Nanobody variants against a bacterial polymerase nucleotidyl transferase domain-containing protein

The nanobody covers one face of a helix and the loop that leads from it into a strand. The target is a bacterial polymerase nucleotidyl transferase domain-containing protein, and the sequence here may be one domain of it. Glycines and an alanine leave part of the helix backbone open to approach, with leucines and charged side chains on either side. The loop presents a phenylalanine, a glutamate and a proline. All structures and changes in binding described here are computed, and none is measured.

Target sequence: MAKARQEIKRIIKRYAIELEKLGIITKKIMIYGSYAKGHPREGSDIDLLVISEDFKGRNLRERLEILGLAAGRVFEPIEARGYTEEEIIDKERGSFLDEIVTNGIAVSL

Starting nanobody sequence: QLQLVESGGGLVQAGGSMRLSCAASRNIADFTMGWHRQAPGKQRELVAKILYVTPDYADSVKGRFTISRDNTKNTVYLQMNSLKVEDTAVYYCAALHPLTTRMYWGQGTQVTVSS

A model of the two together, with the target as the first chain:
């Protein structure tokens, strides 16, 4: 059974708390993928875009390690991508990142 | 690829104890390991998880259930004490990969608690 929207929001709030414990204070979190489109299936990953200035100076592998550790602490299949605000501003029009920012669902923290 | 196989389920009277085992097909030291359960007609719910040596429990099982792991045997355990009829469910072992965050599931083992 796919998770309801309110349960997803509770999971993301816990995820943000675990990220903060790891030194990543989240500015904004966006849901994309099947949960944002309203067609999640059982076992669907929770696809998140995490915006934080604390990713500055961290390469992709370092970001994935921190994001994955936080997912482990929550124990949910959270597939997150981490960017700084500057990287979001510099995104190419029509890119994957542009689509998430334009069409994703922001989570109230 | 990670395969998980649960064992140890069965029929037990209320107030009794039972230990579940979950054998993993490879090293699980860095995985978050856990147990979920699903009663008939209900949603699957988290029972317990363990990351390294740090366990965490659902409120409904705190003080009665203990999760542990033996990384030398690639095995995770759930010791269930003071069992209640409400604990009747299929119990699933789960593992979360530390980098890809892929979740792996076992096939489940039935636990039936009779009054």
């Amino acid at each position: 059974m796919a998770k309801a929207r309110q349960e997803i929001k509770r999971i993301i709030k816990r995820y943000a708390i675990e990220l903060e414990k790891l030194g990543i204070i989240t500015k904004k979190i966006m849901i994309y993928g099947s949960y944002a489109k309203g067609h999640p299936r059982e076992g669907s990953d929770i696809d998140l875009l995490v915006i934080s200035e604390d990713f500055k100076g961290r390469n992709l592998r370092e970001r994935l390690e921190i994001l994955g550790l936080a997912a482990g602490r929550v124990f949910e299949p959270i597939e997150a991508r981490g960017y700084t605000e500057e990287e979001i501003i510099d995104k190419e029009r029509g890119s994957f990142l542009d689509e998430i920012v334009t069409n994703g669902i922001a989570v109230s923290l | 690829q990670l395969q998980l196989v649960e064992s140890g389920g069965g029929l037990v009277q209320a107030g009794g104890s039972m230990r579940l085992s979950c054998a993993a097909s490879r090293n699980i030291a860095d995985f978050t390991m856990g147990w979920h359960r699903q009663a008939p007609g209900k949603q699957r719910e988290l029972v317990a998880k363990i990351l390294y040596v740090t366990p965490d429990y659902a409120d409904s099982v705190k003080g009665r259930f203990t999760i542990s792991r033996d990384n030398t045997k690639n095995t995770v355990y759930l010791q269930m004490n003071s069992l209640k009829v409400e604990d009747t469910a299929v119990y699933y072992c789960a593992a979360l990969h530390p980098l890809t965050t892929r979740m792996y599931w076992g096939q489940g083992t039935q636990v039936t608690v009779s009054s």

Numbering is sequential along each chain and follows no antibody scheme. In the starting design, target F75 is surrounded by binder T32 from CDR1, H36 and L46 from the framework, K49 from CDR2, and A94, L96 and M103 from CDR3. Binder T32 also forms a hydrogen bond to the backbone of target G72, and binder T101 forms one to the backbone of target I78. Further along the helix, target E65 meets binder L99. Each mutant is made from and compared with the reference, meaning the best design so far, which at first is the starting design.

With T32I/A94V/L96N, computed binding goes down sharply. In the reference, all three binder residues lie against target F75, while T32 also bonds to the target helix and L96 touches target A71. The mutant cannot be placed reliably on the target, so its contacts are unknown. Isoleucine lacks the threonine hydroxyl, valine adds bulk beside the ring, and asparagine puts a polar amide in a nonpolar spot. Any of these could be responsible, and none is kept.

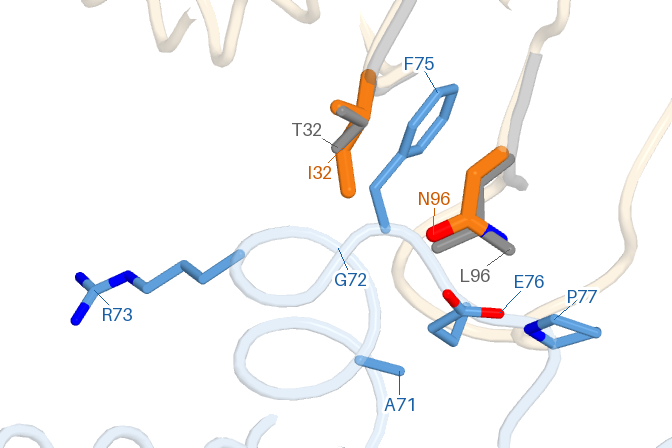
Binder L96N and T32I are laid onto the reference pose near target A71, G72 and F75, with old side chains in gray, new ones in orange and target residues in blue. In every panel, a dashed line is a polar contact in that particular model; a bond that most other predictions lack is treated as absent in the text.

The CDR3 pair A95L/L99I also sends computed binding far down. Binder A95 only grazes target F75 in the reference, and binder L99 rests against target E65. No dependable pose emerges for the mutant. A leucine at 95 may be too large for a position between two residues that hold the ring, or the branching of isoleucine near the backbone may disturb the loop at 99. The pair does not separate these possibilities, and the reference stands.

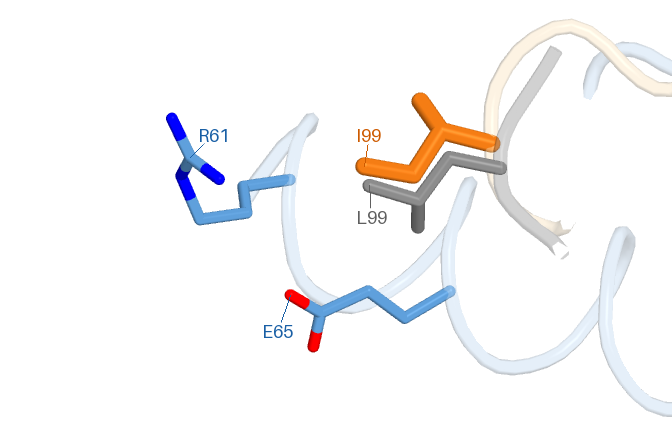
Binder L99I is shown with target R61 and E65.

For K49Y/L96K, computed binding drops by a large margin. Both original side chains flank target F75, and the mutant's placement is too uncertain to show what replaces those contacts. Lysine at 96 would bring a charge to the nonpolar surface of target A71 and F75, while tyrosine at 49 would replace a flexible chain with a rigid ring. Either could spoil the fit, and both are discarded.

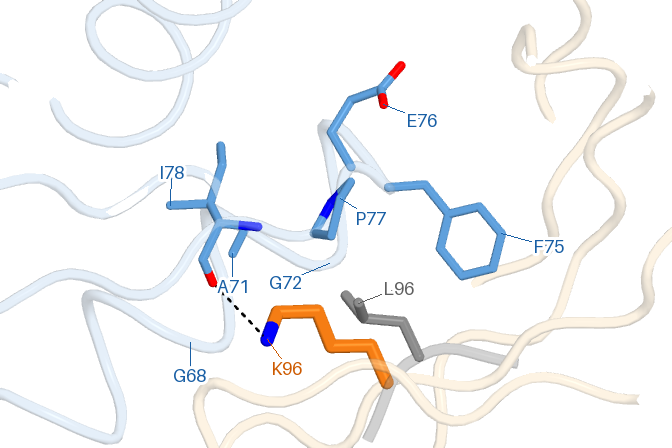
Binder L96K is shown among target residues including A71, G72, F75 and P77.

M103V on its own takes computed binding down steeply. In the reference, binder M103 stretches across target F75, E76 and P77, covering the loop after the helix. The valine mutant has no trustworthy pose, but here the loss belongs to one mutation. A likely reason is that a short, branched side chain cannot follow the target loop as the long, flexible methionine does. M103 stays.

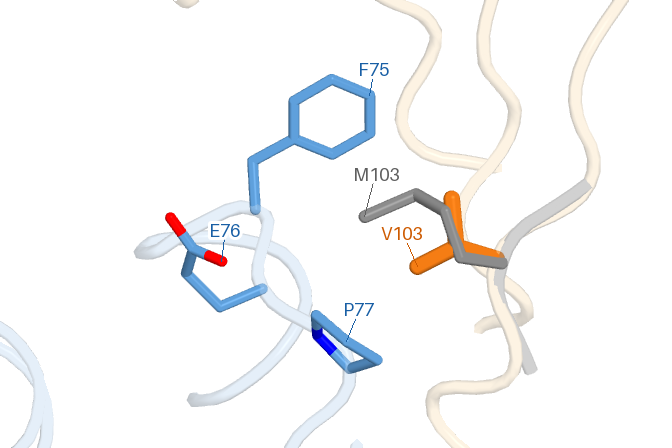
Binder M103V is laid onto the reference pose beside target F75, E76 and P77.

M33V, in CDR1, takes computed binding up by a large margin. Methionine and valine alike make only marginal contact with target F75, so direct contact does not explain the gain. The visible change is elsewhere, as binder K49 gains a hydrogen bond to the backbone of target R73. Valine may help by settling the binder's own structure next to T32, allowing a better approach to the end of the helix. This mutant becomes the reference.

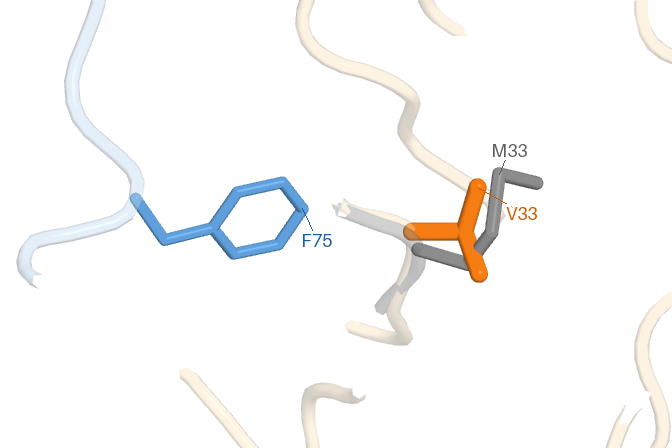
Binder M33V is shown with target F75.

When T32H/A95I is added, computed binding falls a long way. Binder H32 loses threonine's hydrogen bond to target G72 and only brushes G72 and F75, while I95, like the alanine before it, hardly reaches F75. Binder L96 loses target A71, and binder L99 loses target E65. New contacts appear instead: binder Q43 forms a hydrogen bond to target R10, and binder K49 and L51 meet target R73 and G72, respectively. The pattern suggests that the bulkier residues shift the nanobody and lift CDR3 from the helix. Neither mutation is kept.

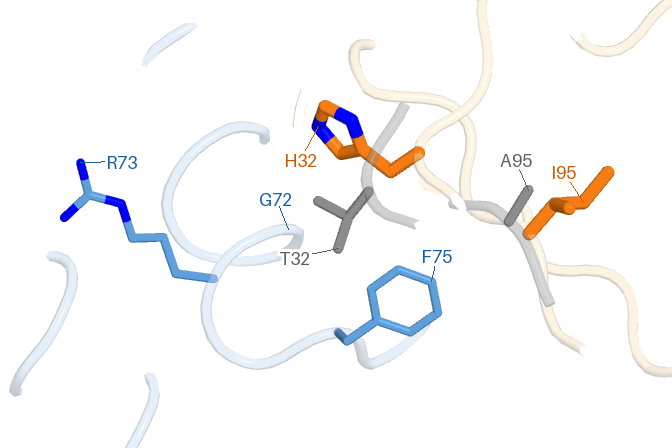
Binder T32H and A95I are shown with target G72, R73 and F75.

Computed binding goes down with L51V, in CDR2. Binder L51 lightly touches target L69, G72 and R73, whereas valine sits more firmly against G72 and R73. These closer contacts do not explain the loss. Leucine's longer reach toward target L69 may matter, and the reference retains it.

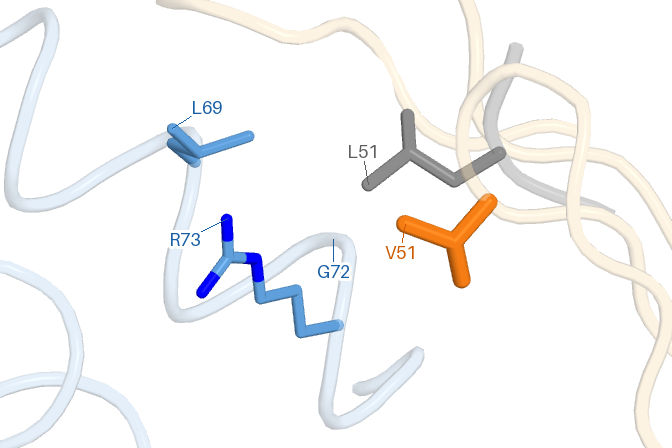
Binder L51V is shown beside target L69, G72 and R73.

With D30G/P98L/L99R, computed binding goes up. Binder position 30 has no lasting target contact as either aspartate or glycine. L98 skims target G68 and L69, as proline does, and extends that light contact to G72. R99 gives up leucine's contact with target E65 and forms no stable salt bridge in its place. The contacts offer little explanation, so the gain may come from freer loop backbones or the change in charge. No single mutation can take the credit, and all three pass into the new reference.

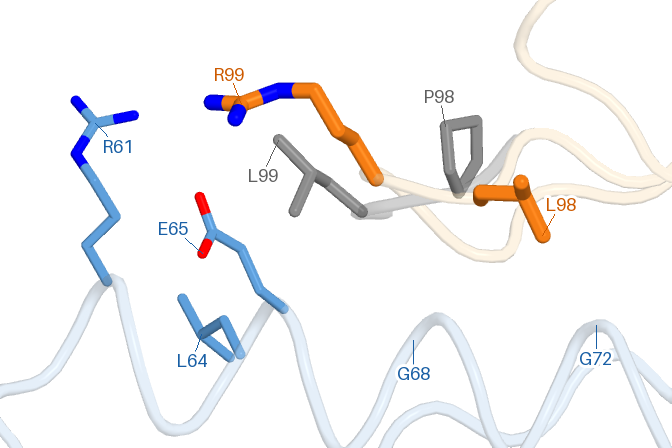
Binder L99R and P98L are shown along target R61, L64, E65, G68 and G72.

L98K/R99H brings computed binding down heavily. In the reference, binder L98 has only a light hold on the target helix and R99 has no consistent partner, yet the mutant loses any reliable placement. Lysine may be poorly suited to the uncharged patch at target G68, L69 and G72, although an effect of histidine on the loop cannot be excluded. The reference is unchanged.

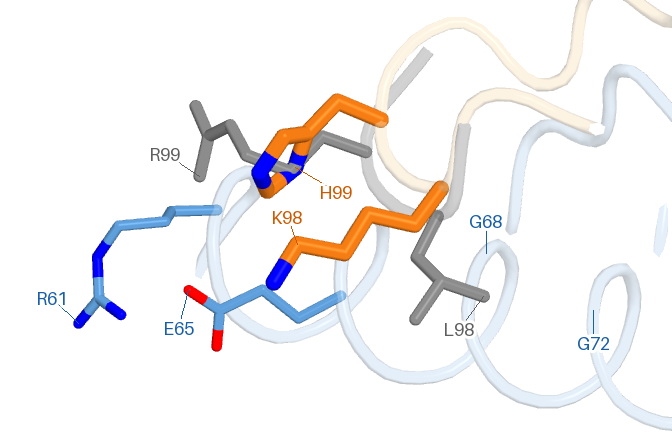
Binder L98K and R99H are shown with target R61, E65, G68 and G72.

For L96K/R99Y, computed binding again goes far down, and the model gives no credible pose. Binder L96 now contacts target A71, F75, E76 and P77 in the reference, while R99 holds nothing steadily. This makes the lysine the likelier cause, since burying its charge between helix and loop would be costly. The result agrees with K49Y/L96K, although neither mutant tests L96K alone. Both mutations are dropped.

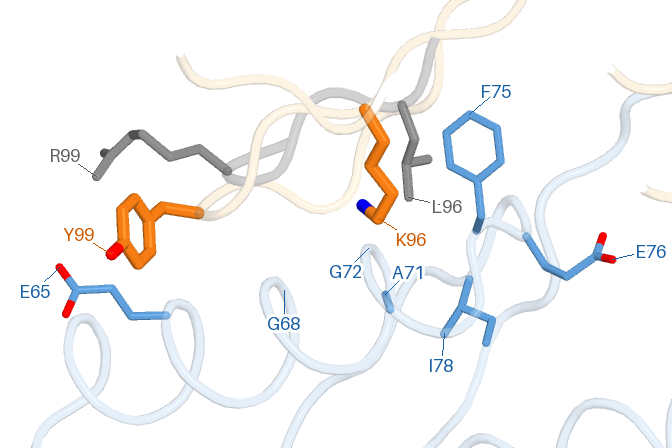
Binder L96K and R99Y are shown with target residues including E65, A71, F75 and E76.

V33K lowers computed binding. Lysine, like valine, is at the very edge of contact with target F75, so the interface gives no direct explanation. Valine does better than both methionine and lysine in their respective comparisons, which suggests that a compact, branched side chain supports this part of the binder better than a long one. V33 remains.

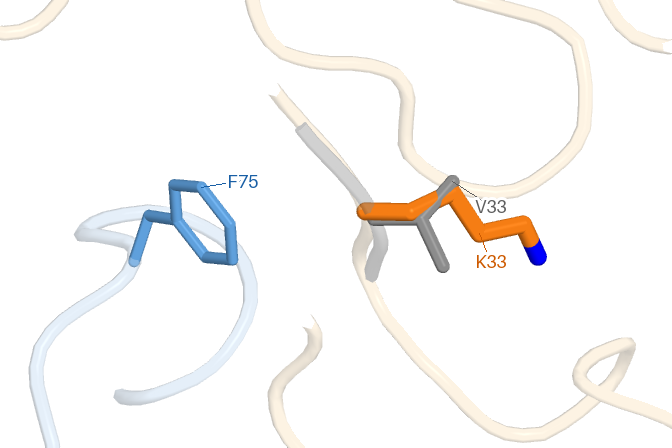
Binder V33K is shown with target F75.

T32M/Y52V/A95F produces a large fall in computed binding. Binder M32 still lies against target G72 and F75 but lacks the backbone hydrogen bond. V52 loses tyrosine's faint contact with target L69, and F95 remains peripheral to target F75 despite its size. Elsewhere, binder L98 settles against target L69 while binder L51 loses target R73. The missing hydrogen bond and crowding at 95 are both plausible causes, and the mutant is set aside.

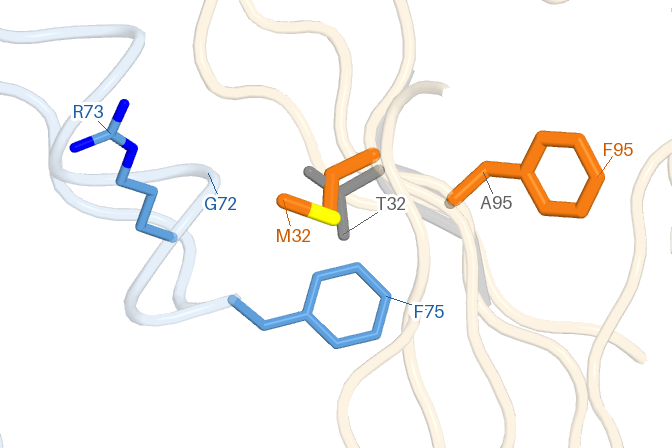
Binder T32M and A95F are shown near target G72, R73 and F75.

With L51Y, computed binding goes down sharply. In the current reference, binder L51 fits against target L69 and R73, one helical turn apart. The tyrosine mutant cannot be positioned with confidence, perhaps because its ring is too large for that space. Since the smaller valine also loses ground, leucine appears to be a good size here, and it is retained.

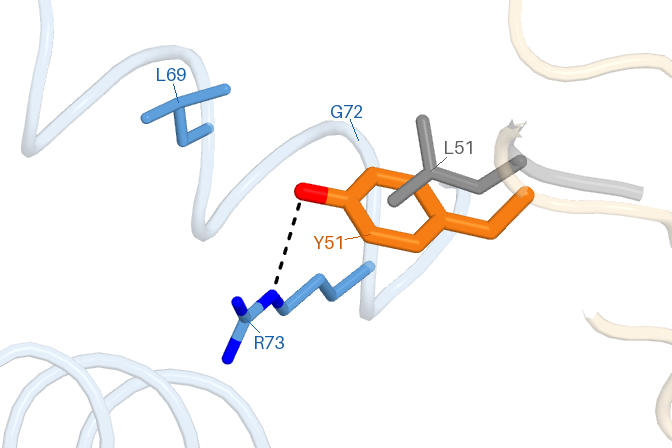
Binder L51Y is shown beside target L69, G72 and R73.

Y52F/R99K leaves computed binding about the same. Binder F52 makes closer contact with target L69 than tyrosine does, while K99, like arginine, finds no regular partner. Binder T101 loses its contact with target A71. These changes may offset each other, or both conservative substitutions may matter little. The reference keeps Y52 and R99.

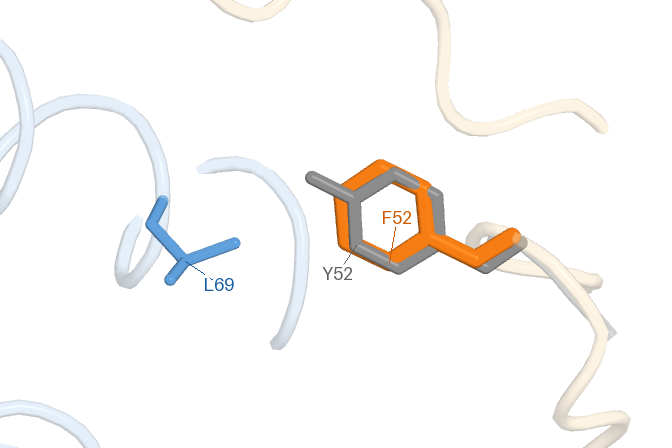
Binder Y52F is shown with target L69.

Computed binding goes down with T32V. Valine has nearly the shape of threonine and keeps the contacts with target G72 and F75, but the hydrogen bond to the G72 backbone disappears. Around it, binder K49 gains contact with target R73 as binder L51 loses it, and binder L98 moves against target L69. Because the mutation simply swaps a hydroxyl for a methyl, it is the clearest evidence that the hydrogen bond contributes. T32 stays.

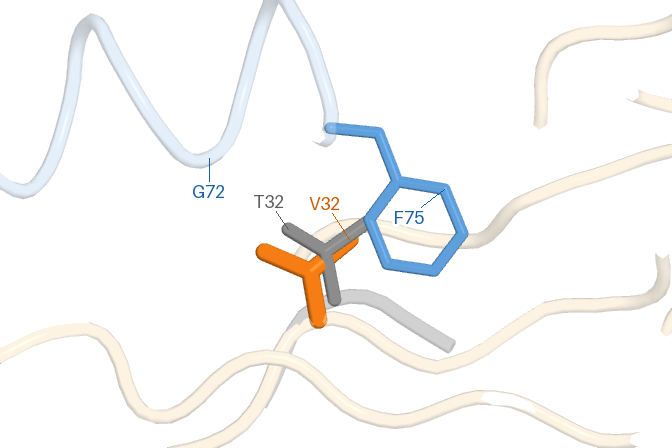
Binder T32V is shown with target G72 and F75.

With F31Y/R99L, computed binding goes up. Neither phenylalanine nor tyrosine at binder position 31 makes sustained contact with the target. The leucine restored at 99 rests against target L64 and E65, where arginine has no stable hold. Nonpolar contact with L64 and the carbon chain of E65 is a reasonable explanation, though an indirect contribution from Y31 remains possible. It also suggests that the earlier gain with D30G/P98L/L99R may owe nothing to the arginine. Both mutations are kept.

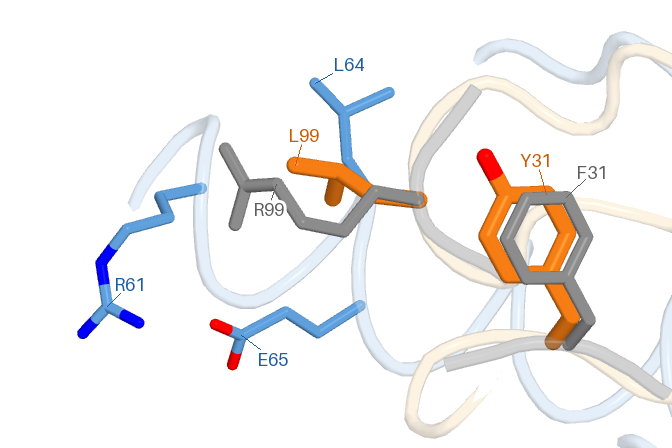
Binder R99L and F31Y are shown with target R61, L64 and E65.

This mutant is the best design overall. It differs from the start by D30G/F31Y/M33V/P98L, its computed binding is far higher, and its interface is predicted with confidence.

Final nanobody sequence: QLQLVESGGGLVQAGGSMRLSCAASRNIAGYTVGWHRQAPGKQRELVAKILYVTPDYADSVKGRFTISRDNTKNTVYLQMNSLKVEDTAVYYCAALHLLTTRMYWGQGTQVTVSS

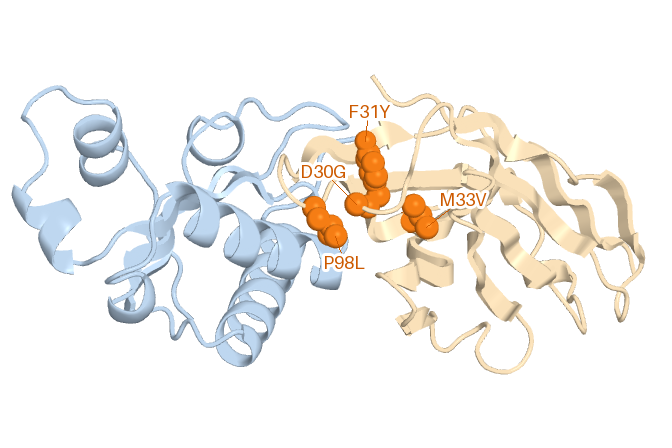
The whole final complex is shown with the target in pale blue, the binder in pale orange and the side chains that differ from the start as orange spheres.

The predictions favor a binder that encloses target F75 and forms hydrogen bonds to the backbone on either side of it. Binder T32, H36, L46, K49, A94, L96 and M103 make the enclosure, while T32, K49 and T101 bond to target G72, R73 and I78, respectively. Single mutations support a small hydroxyl-bearing residue at binder position 32, a long, flexible nonpolar one at 103, leucine at 51 and a compact valine at 33. Leucines at 96, 98 and 99 are favored on less direct evidence, since those positions change only in combinations. Binder H36, L46 and T101 are never varied, and K49 lies near the like charge of target R14, a possible cost that is not tested separately.

The predictions disfavor removing the hydroxyl at binder position 32, shortening 103 to valine, placing a long side chain at 33, or exchanging leucine at 51 for a smaller or aromatic residue. Every mutant with a bulky residue at 95, a polar or charged one at 96, or lysine at 98 has much lower computed binding, though each carries other mutations too. Along this helix and loop, the modelled preference is for closely fitted nonpolar side chains, with polar groups placed where they can reach the target's backbone.